Biochemist: This site on the CRISPR type III-B protein Cmr5 mixes acidic, basic and hydrophobic side chains across helices and loops. How does an antibody Fv complement them all?

The target: MISSEKRYAQAAYSSMTDGFDPKDAAVFGTICHQFPSMVRLNGLRLTAIFYDAKASASDSSVRSKAYSRYCKYMEQALELQGVRLSEFVNSPACDSIRYRLLSRQALAASIWFKRYAEAILKVDAEAQEVDA

The starting heavy (HC) and light (LC) variable domains: VH: EVQLQESGPSLVKPSQTLSLTCSVTGDTVTRDYWSWIRKFPGNKLEYMGYIDFDGDVNYHPSLKSRISITRDTSKNQHYLQLSSVTTEDTATYYCANRNGTYWGEGTLVTVSA VL: DIVLTQSPATLSVTPGDSVSLSCRASQSVSGLLHWYQQKSHESPRLLIKYALELLSGIPSRFSGSGSGTDFTLSINSVETEDFGMYFCQQVKKWPYTFGGGTKLEIK

A model of the two together, with the target as the first chain:
């Protein structure tokens, strides 16, 4: 058994090392910095919808690929590998108690993604301050 | 609409490799997972494994030494290989997506000497 | 692995009866449980996802309830087309597992 923090760290690390294309580093790192800010401003539900919509864009861009990858490993960190985060948070199975817990967990996990984006990908938060 | 179709031999001899193809047509979700599931005689279902949009696989632990799931994205096909089969691998084999909203018709594979 | 125990194994009813099918998990699956129907010579059909959410196109006589470890699929006023096998599936923890099934048959 592993702690929640270890699970978050493992998911974040894998997102940047397992089959990761170094050309995607700038875009992926930006997405890592964006997530916790968006959750704080708009809540988890809207953030999950936004990330999933960007991931599902039909342009097959570096950006849509990066959003898909972030969703995958965030879902892994949250023990939601069998489901899509955007679907679960909007489902009746995600009541207010579960939603609050999941939001705290998502924020905690997102900090590991930020830290590894800085340490592994060398993507600095200062360069990505421009709001979407 | 999305359609899935399994294809491959219906009879395989013990110790051989079972090889199946899943052909996918229609609009697919870019980040879906593609799964192989089998139904044994007696109505027991087993989730064998899946391959995701990154090409990463996850296999049922009891099958890990014998199973391979691969894909060819240019053909929209996913493949199951199960090596060293025995009569206990006789089952109806299905391909499906992650959410279970799309299933193939299934193909019965009999392992018999 | 998370074991899903479905009961009863067989349920014999007359069309018009209302029934409940049980699925019990060996540990909490946090609502990450789906229900499938499989009729003879057909592929499984997803009825309910996340324990409670009825899929589009599924008749409203079907409903799901439960959370944690105890889940129920209910069918109000069974119709002749409802006879067949019903399976629950958990997607909380790998490997994902299915219940042993409940056969709904005509009395």
């Amino acid at each position: 058994m592993i702690s929640s923090e270890k699970r978050y760290a493992q998911a974040a690390y894998s997102s940047m090392t397992d089959g990761f294309d170094p050309k995607d580093a700038a875009v992926f790192g930006t997405i890592c910095h964006q997530f916790p800010s968006m959750v704080r401003l708009n809540g988890l539900r809207l953030t999950a919808i936004f990330y999933d919509a960007k991931a599902s864009a039909s342009d097959s861009s570096v950006r849509s690929k990066a959003y898909s990858r972030y969703c995958k490993y965030m879902e892994q960190a949250l023990e939601l590998q069998g489901v899509r985060l955007s679907e679960f948070v909007n489902s009746p199975a995600c009541d207010s108690i579960r939603y609050r817990l999941l939001s705290r967990q998502a924020l905690a996990a997102s900090i590991w993604f930020k830290r590894y984006a800085e340490a592994i990908l060398k993507v600095d938060a200062e360069a990505q301050e421009v709001d979407a | 609409e999305v359609q899935l179709q399994e294809s491959g031999p219906s009879l395989v001899k013990p110790s051989q490799t079972l090889s199946l193809t899943c052909s996918v047509t229609g609009d697919t979700v870019t980040r879906d997972y593609w799964s192989w599931i089998r139904k044994f005689p007696g109505n027991k279902l087993e989730y064998m494994g899946y391959i995701d949009f990154d090409g990463d696989v996850n296999y049922h632990p009891s099958l890990k030494s014998r199973i391979s799931i691969t894909r060819d994205t240019s053909k929209n096909q996913h493949y199951l290989q199960l090596s060293s089969v025995t009569t206990e691998d006789t089952a109806t084999y299905y391909c499906a997506n992650r959410n279970g909203t799309y299933w193939g018709e299934g193909t019965l594979v009999t392992v018999s000497a | 692995d998370i074991v899903l125990t479905q009961s009863p194994a067989t349920l014999s009813v007359t069309p018009g009866d209302s029934v409940s099918l049980s699925c019990r998990a060996s540990q909490s699956v946090s609502g990450l449980l789906h229900w499938y129907q499989q009729k003879s010579h057909e592929s499984p059909r997803l009825l309910i996802k996340y324990a409670l959410e009825l899929l589009s196109g599924i008749p409203s006589r079907f409903s799901g309830s439960g959370s944690g470890t105890d889940f129920t699929l209910s069918i109000n006023s069974v119709e002749t087309e409802d006879f067949g096998m019903y399976f629950c599936q958990q997607v909380k923890k790998w490997p994902y597992t299915f219940g042993g099934g409940t056969k709904l048959e005509i009395k």

Structural biologist: Every structure and binding outcome here is computed, not measured. With each chain numbered sequentially, the starting HC meets target R69, K72 and E75, while the LC covers target L80, V83 and F88.

Biochemist: Trial 1 pairs HC V57→T with LC K92→S. What happens?

Structural biologist: Predicted binding is essentially unchanged. HC 57 makes no lasting contact either way. LC 92, in CDR-L3, gives up its salt bridge to target E79, which therefore seems dispensable. The start remains the baseline.

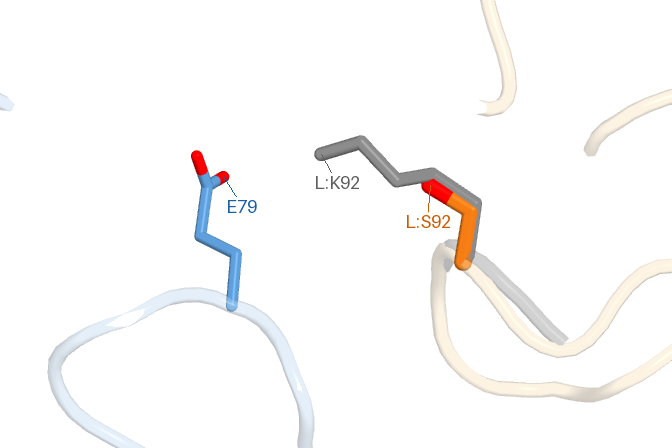
LC K92→S near target E79, with the old side chain gray, the new orange and target residues blue. Here and below, any dashes link polar atoms that lie close in one sampled model; a bond that most other predictions lack is treated as absent in the text.

Biochemist: And trial 2, LC L32→R with LC Y50→F?

Structural biologist: Predicted affinity decreases sharply, and no reliable pose emerges. LC L32, in CDR-L1, sits against target L80, V83 and F88, while LC Y50 hydrogen-bonds to target E87. Either a charge on that hydrophobic patch or the missing hydroxyl could be responsible.

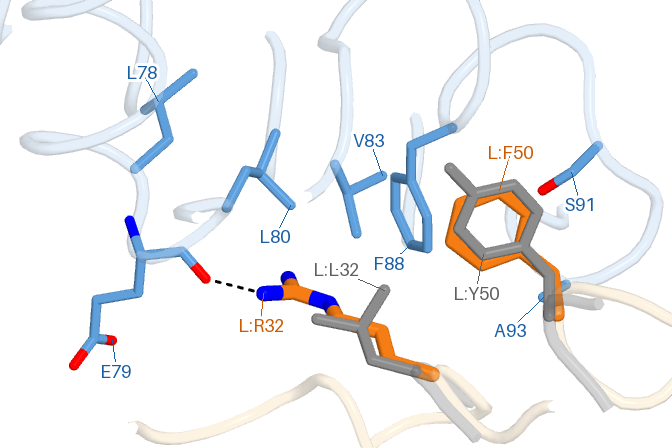
LC L32→R and Y50→F near target L80, V83 and F88.

Biochemist: What about LC L32→F alone, in trial 3?

Structural biologist: It underperforms badly in silico, with no dependable placement. Phenylalanine is hydrophobic too, so I infer that the patch also needs leucine's size and shape.

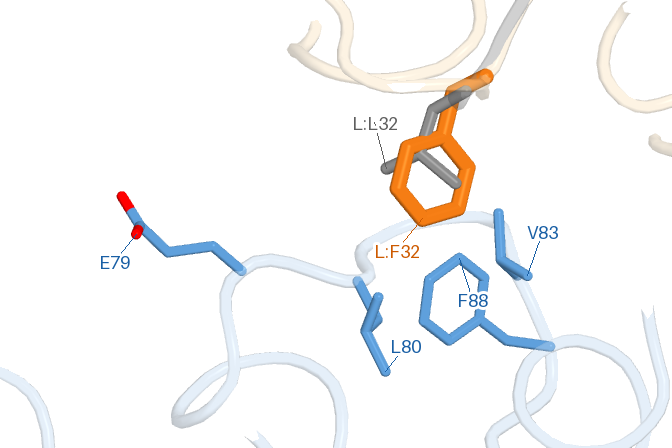
LC L32→F beside target L80, V83 and F88.

Biochemist: Trial 4 combines HC R31→K, HC D56→Y, LC E53→D and LC Y96→F.

Structural biologist: Predicted binding is greatly reduced. In the baseline, HC R31 pairs with target D52 and E75, HC D56 with target K72, LC E53 touches target P92, and LC Y96 hydrogen-bonds to the target G82 backbone. The variant's pose is too uncertain to single out a cause.

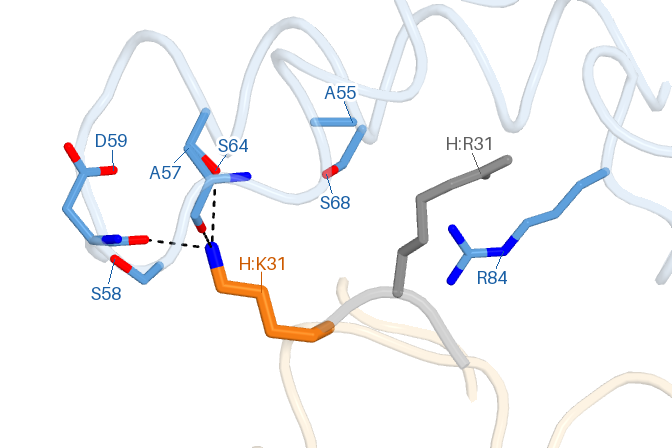
HC R31→K near target A55, S68 and R84.

Biochemist: Trial 5 makes HC V29→N, HC R31→N, LC S30→D and LC K92→S.

Structural biologist: Predicted affinity increases, making this the baseline. HC 31, in CDR-H1, trades its salt bridges for hydrogen bonds to target S68 and the A55 backbone. It also stops placing a positive charge beside target R84, which may help. The other edited residues only graze the target, and no edit can take sole credit.

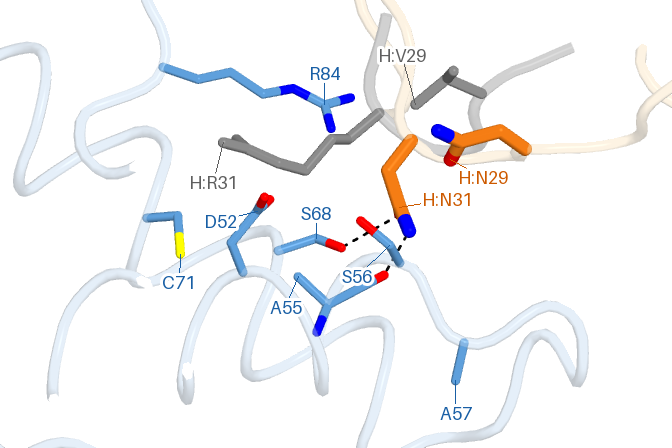
HC R31→N and V29→N near target D52, A55, S68 and R84.

Biochemist: How does trial 6 fare, with HC F53→Y, HC R98→N, LC L32→R and LC E53→Y?

Structural biologist: Far below the baseline in silico, and without a trustworthy pose. Beforehand, HC F53 rests on target S68, R69 and K72, HC R98 hydrogen-bonds to the target G82 backbone, and LC E53 brushes target P92. Replacing LC L32 against target F88 is again suspect, though not isolated.

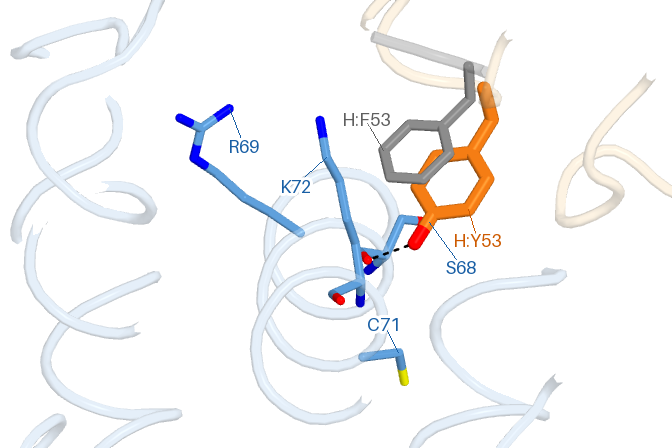
HC F53→Y beside target S68, R69 and K72.

Biochemist: Trial 7 is just HC N29→R.

Structural biologist: Predicted binding is improved, and the edit is kept. Asparagine hardly reaches the target, whereas arginine forms a salt bridge with target D52 and lies against target R84 despite their like charges. HC D32 now pairs with that R84, plausibly offsetting the repulsion.

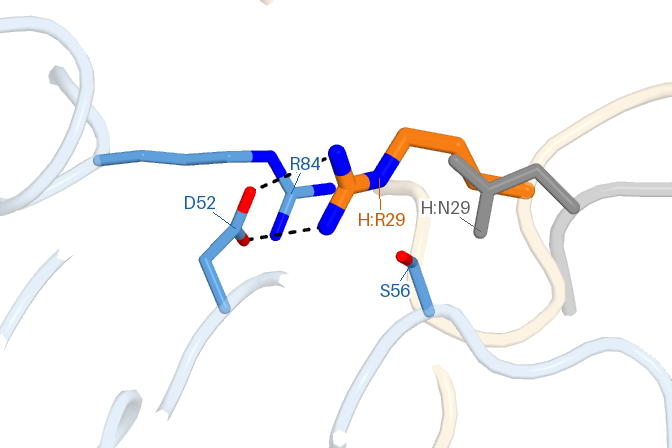
HC N29→R with target D52, S56 and R84.

Biochemist: Trial 8 brings HC R29→E, HC N31→M, HC Y33→D and LC L32→V.

Structural biologist: There is a steep decrease in predicted affinity, and placement is unreliable. Glutamate would face the acidic target D52, methionine cannot replicate asparagine's hydrogen bond to target S68, and valine may fall short of target F88. HC Y33 has only glancing contacts to lose. Their separate effects are unknown.

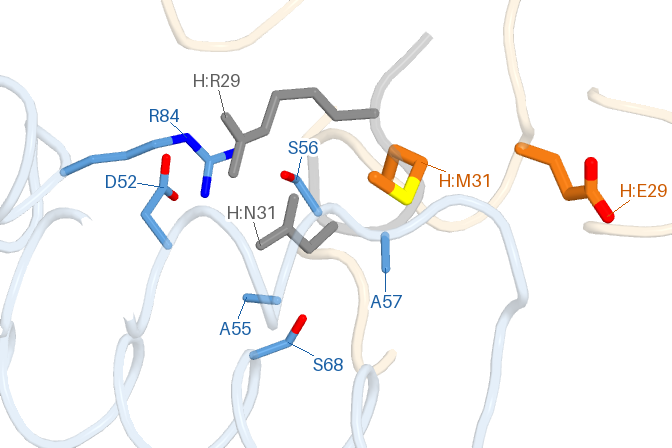
HC N31→M and R29→E, laid onto the earlier design's pose, near target D52, S68 and R84.

Biochemist: And trial 9, with HC R29→K, HC T30→A, LC G31→V and LC Y96→L?

Structural biologist: Predicted binding holds about level, so the baseline stays. Lysine keeps the bridge to target D52, and HC 30 remains peripheral. LC V31 adds packing on target F88, A93 and R98, but LC 96 loses its hydrogen bonds to the target backbone, and HC N31 loses target S68. Gains and losses may cancel.

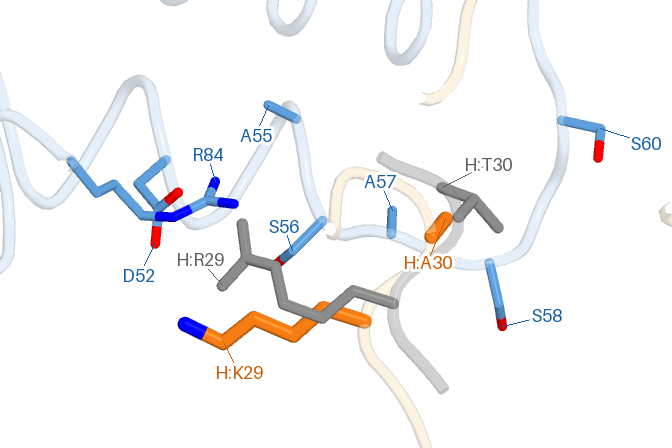
HC R29→K and T30→A near target D52, S56 and R84.

Biochemist: Trial 10 pairs HC D32→E with LC G31→V.

Structural biologist: It outperforms the baseline in silico and replaces it. The longer HC acid keeps the bridge to target R84, and HC Y33 now settles against that arginine. Where LC glycine only skims target A93, valine supplies a nonpolar surface for target F88, A93 and R98. Either edit, or both, may account for the gain.

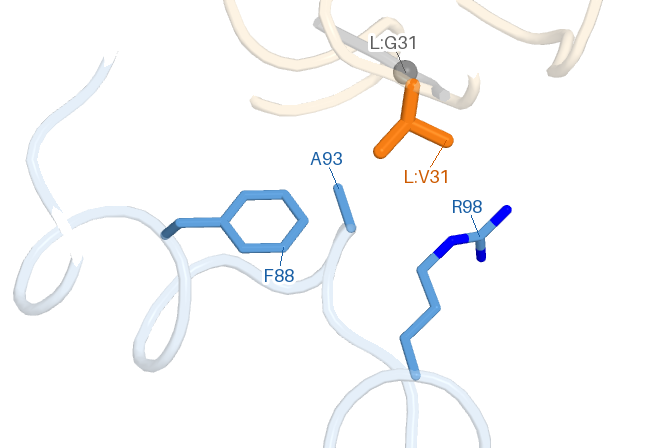
LC G31→V with target F88, A93 and R98.

Biochemist: What comes of LC L52→I and LC Y96→F in trial 11?

Structural biologist: No appreciable change in predicted affinity, and neither is kept. Isoleucine, in CDR-L2, covers target P92 and A93 as leucine does. Phenylalanine stays against target G82 but loses the hydrogen bonds to the target Q81 and G82 backbone, suggesting those are optional.

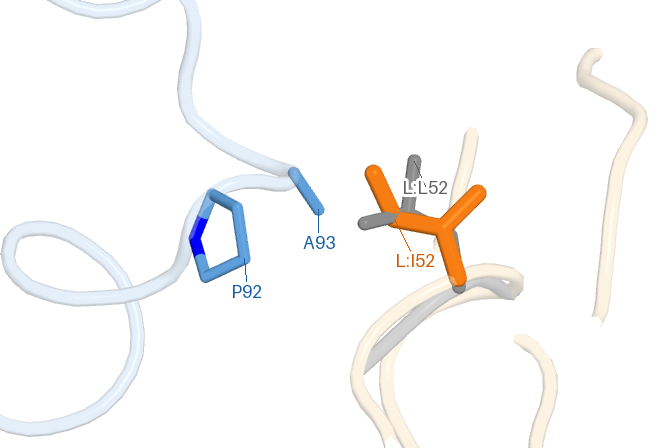
LC L52→I beside target P92 and A93.

Biochemist: Trial 12 makes LC L32→D and LC E53→T.

Structural biologist: Predicted binding is severely reduced, leaving no credible pose. Aspartate would put a charge where leucine meets target L80 and F88, while threonine may lose glutamate's hydrogen bond to target S91. The first fits the pattern at LC 32, but both could contribute.

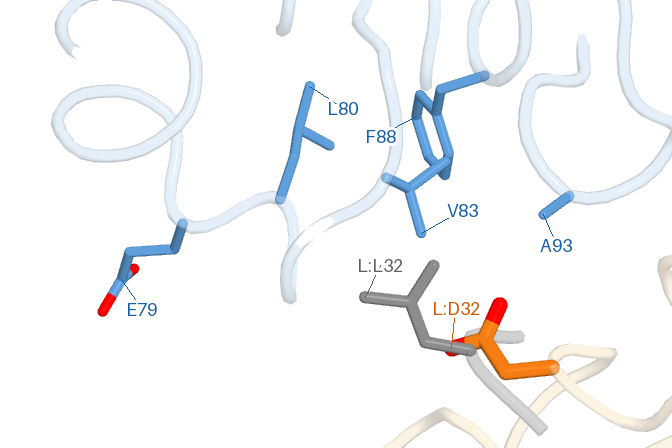
LC L32→D near target L80, V83 and F88.

Biochemist: Trial 13 combines HC T30→I, HC D54→S, LC E53→R and LC V91→T.

Structural biologist: This underperforms by a wide margin in silico. HC 54, in CDR-H2, loses salt bridges to target R69 and K72, and HC 30 loses its hydrogen bond to the target A57 backbone. LC R53 gains a bridge to target E87, while LC 91 stays marginal. Losing the HC acid is a plausible cause, but unproven.

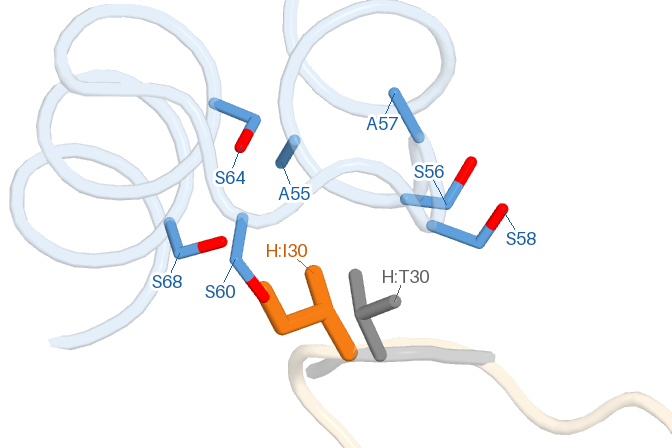
HC T30→I near target S56, A57, S58 and S60.

Biochemist: And trial 14, HC D52→Y?

Structural biologist: Predicted binding is about the same, and the baseline stands. Tyrosine lies along target K72 instead of forming a salt bridge. HC D54 and D56 probably suffice to balance that lysine.

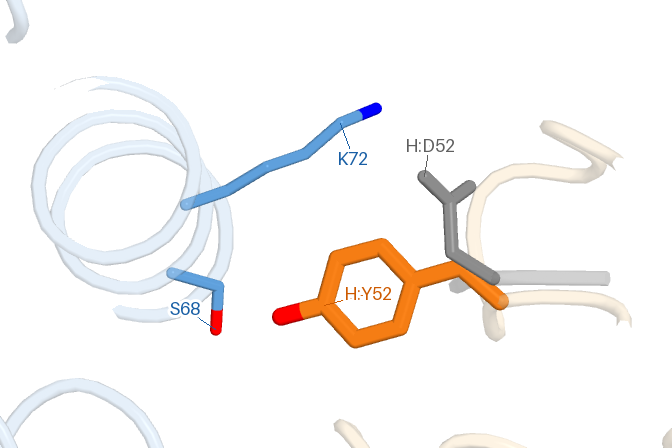
HC D52→Y beside target S68 and K72.

Biochemist: Which design is best overall?

Structural biologist: The one from trial 10, which far outperforms the start in silico and has a confidently modelled interface. It carries HC V29→R, R31→N and D32→E, plus LC S30→D, G31→V and K92→S.

Its sequences: VH: EVQLQESGPSLVKPSQTLSLTCSVTGDTRTNEYWSWIRKFPGNKLEYMGYIDFDGDVNYHPSLKSRISITRDTSKNQHYLQLSSVTTEDTATYYCANRNGTYWGEGTLVTVSA VL: DIVLTQSPATLSVTPGDSVSLSCRASQSVDVLLHWYQQKSHESPRLLIKYALELLSGIPSRFSGSGSGTDFTLSINSVETEDFGMYFCQQVSKWPYTFGGGTKLEIK

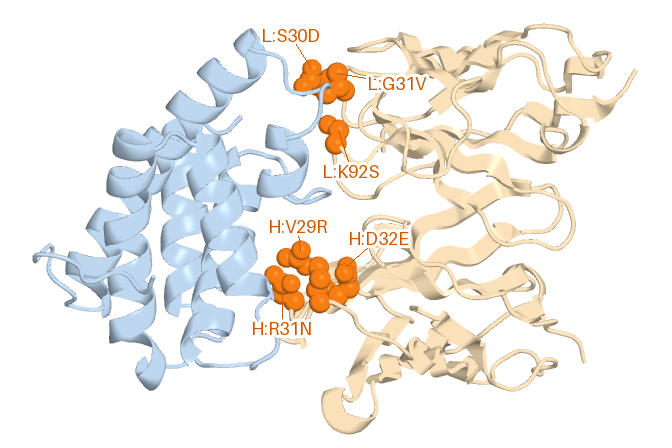
The whole final complex, target pale blue and binder pale orange, with side chains that differ from the start as orange spheres.

Biochemist: So what does this target want?

Structural biologist: The predictions favor a positive side chain at HC 29 for target D52, a neutral hydrogen bonder at HC 31 for target S68, and an acid at HC 32 for target R84. Acids at HC 54 and 56 complement target R69 and K72. Around target F88, they favor leucine at LC 32 with a small hydrophobic neighbor at LC 31, while LC D30 pairs with target R98. HC 52 and LC 52, 92 and 96 tolerate some change. Avoid charge or extra bulk at LC 32, and be wary of removing the acid at HC 54, though much of this evidence comes from combined edits.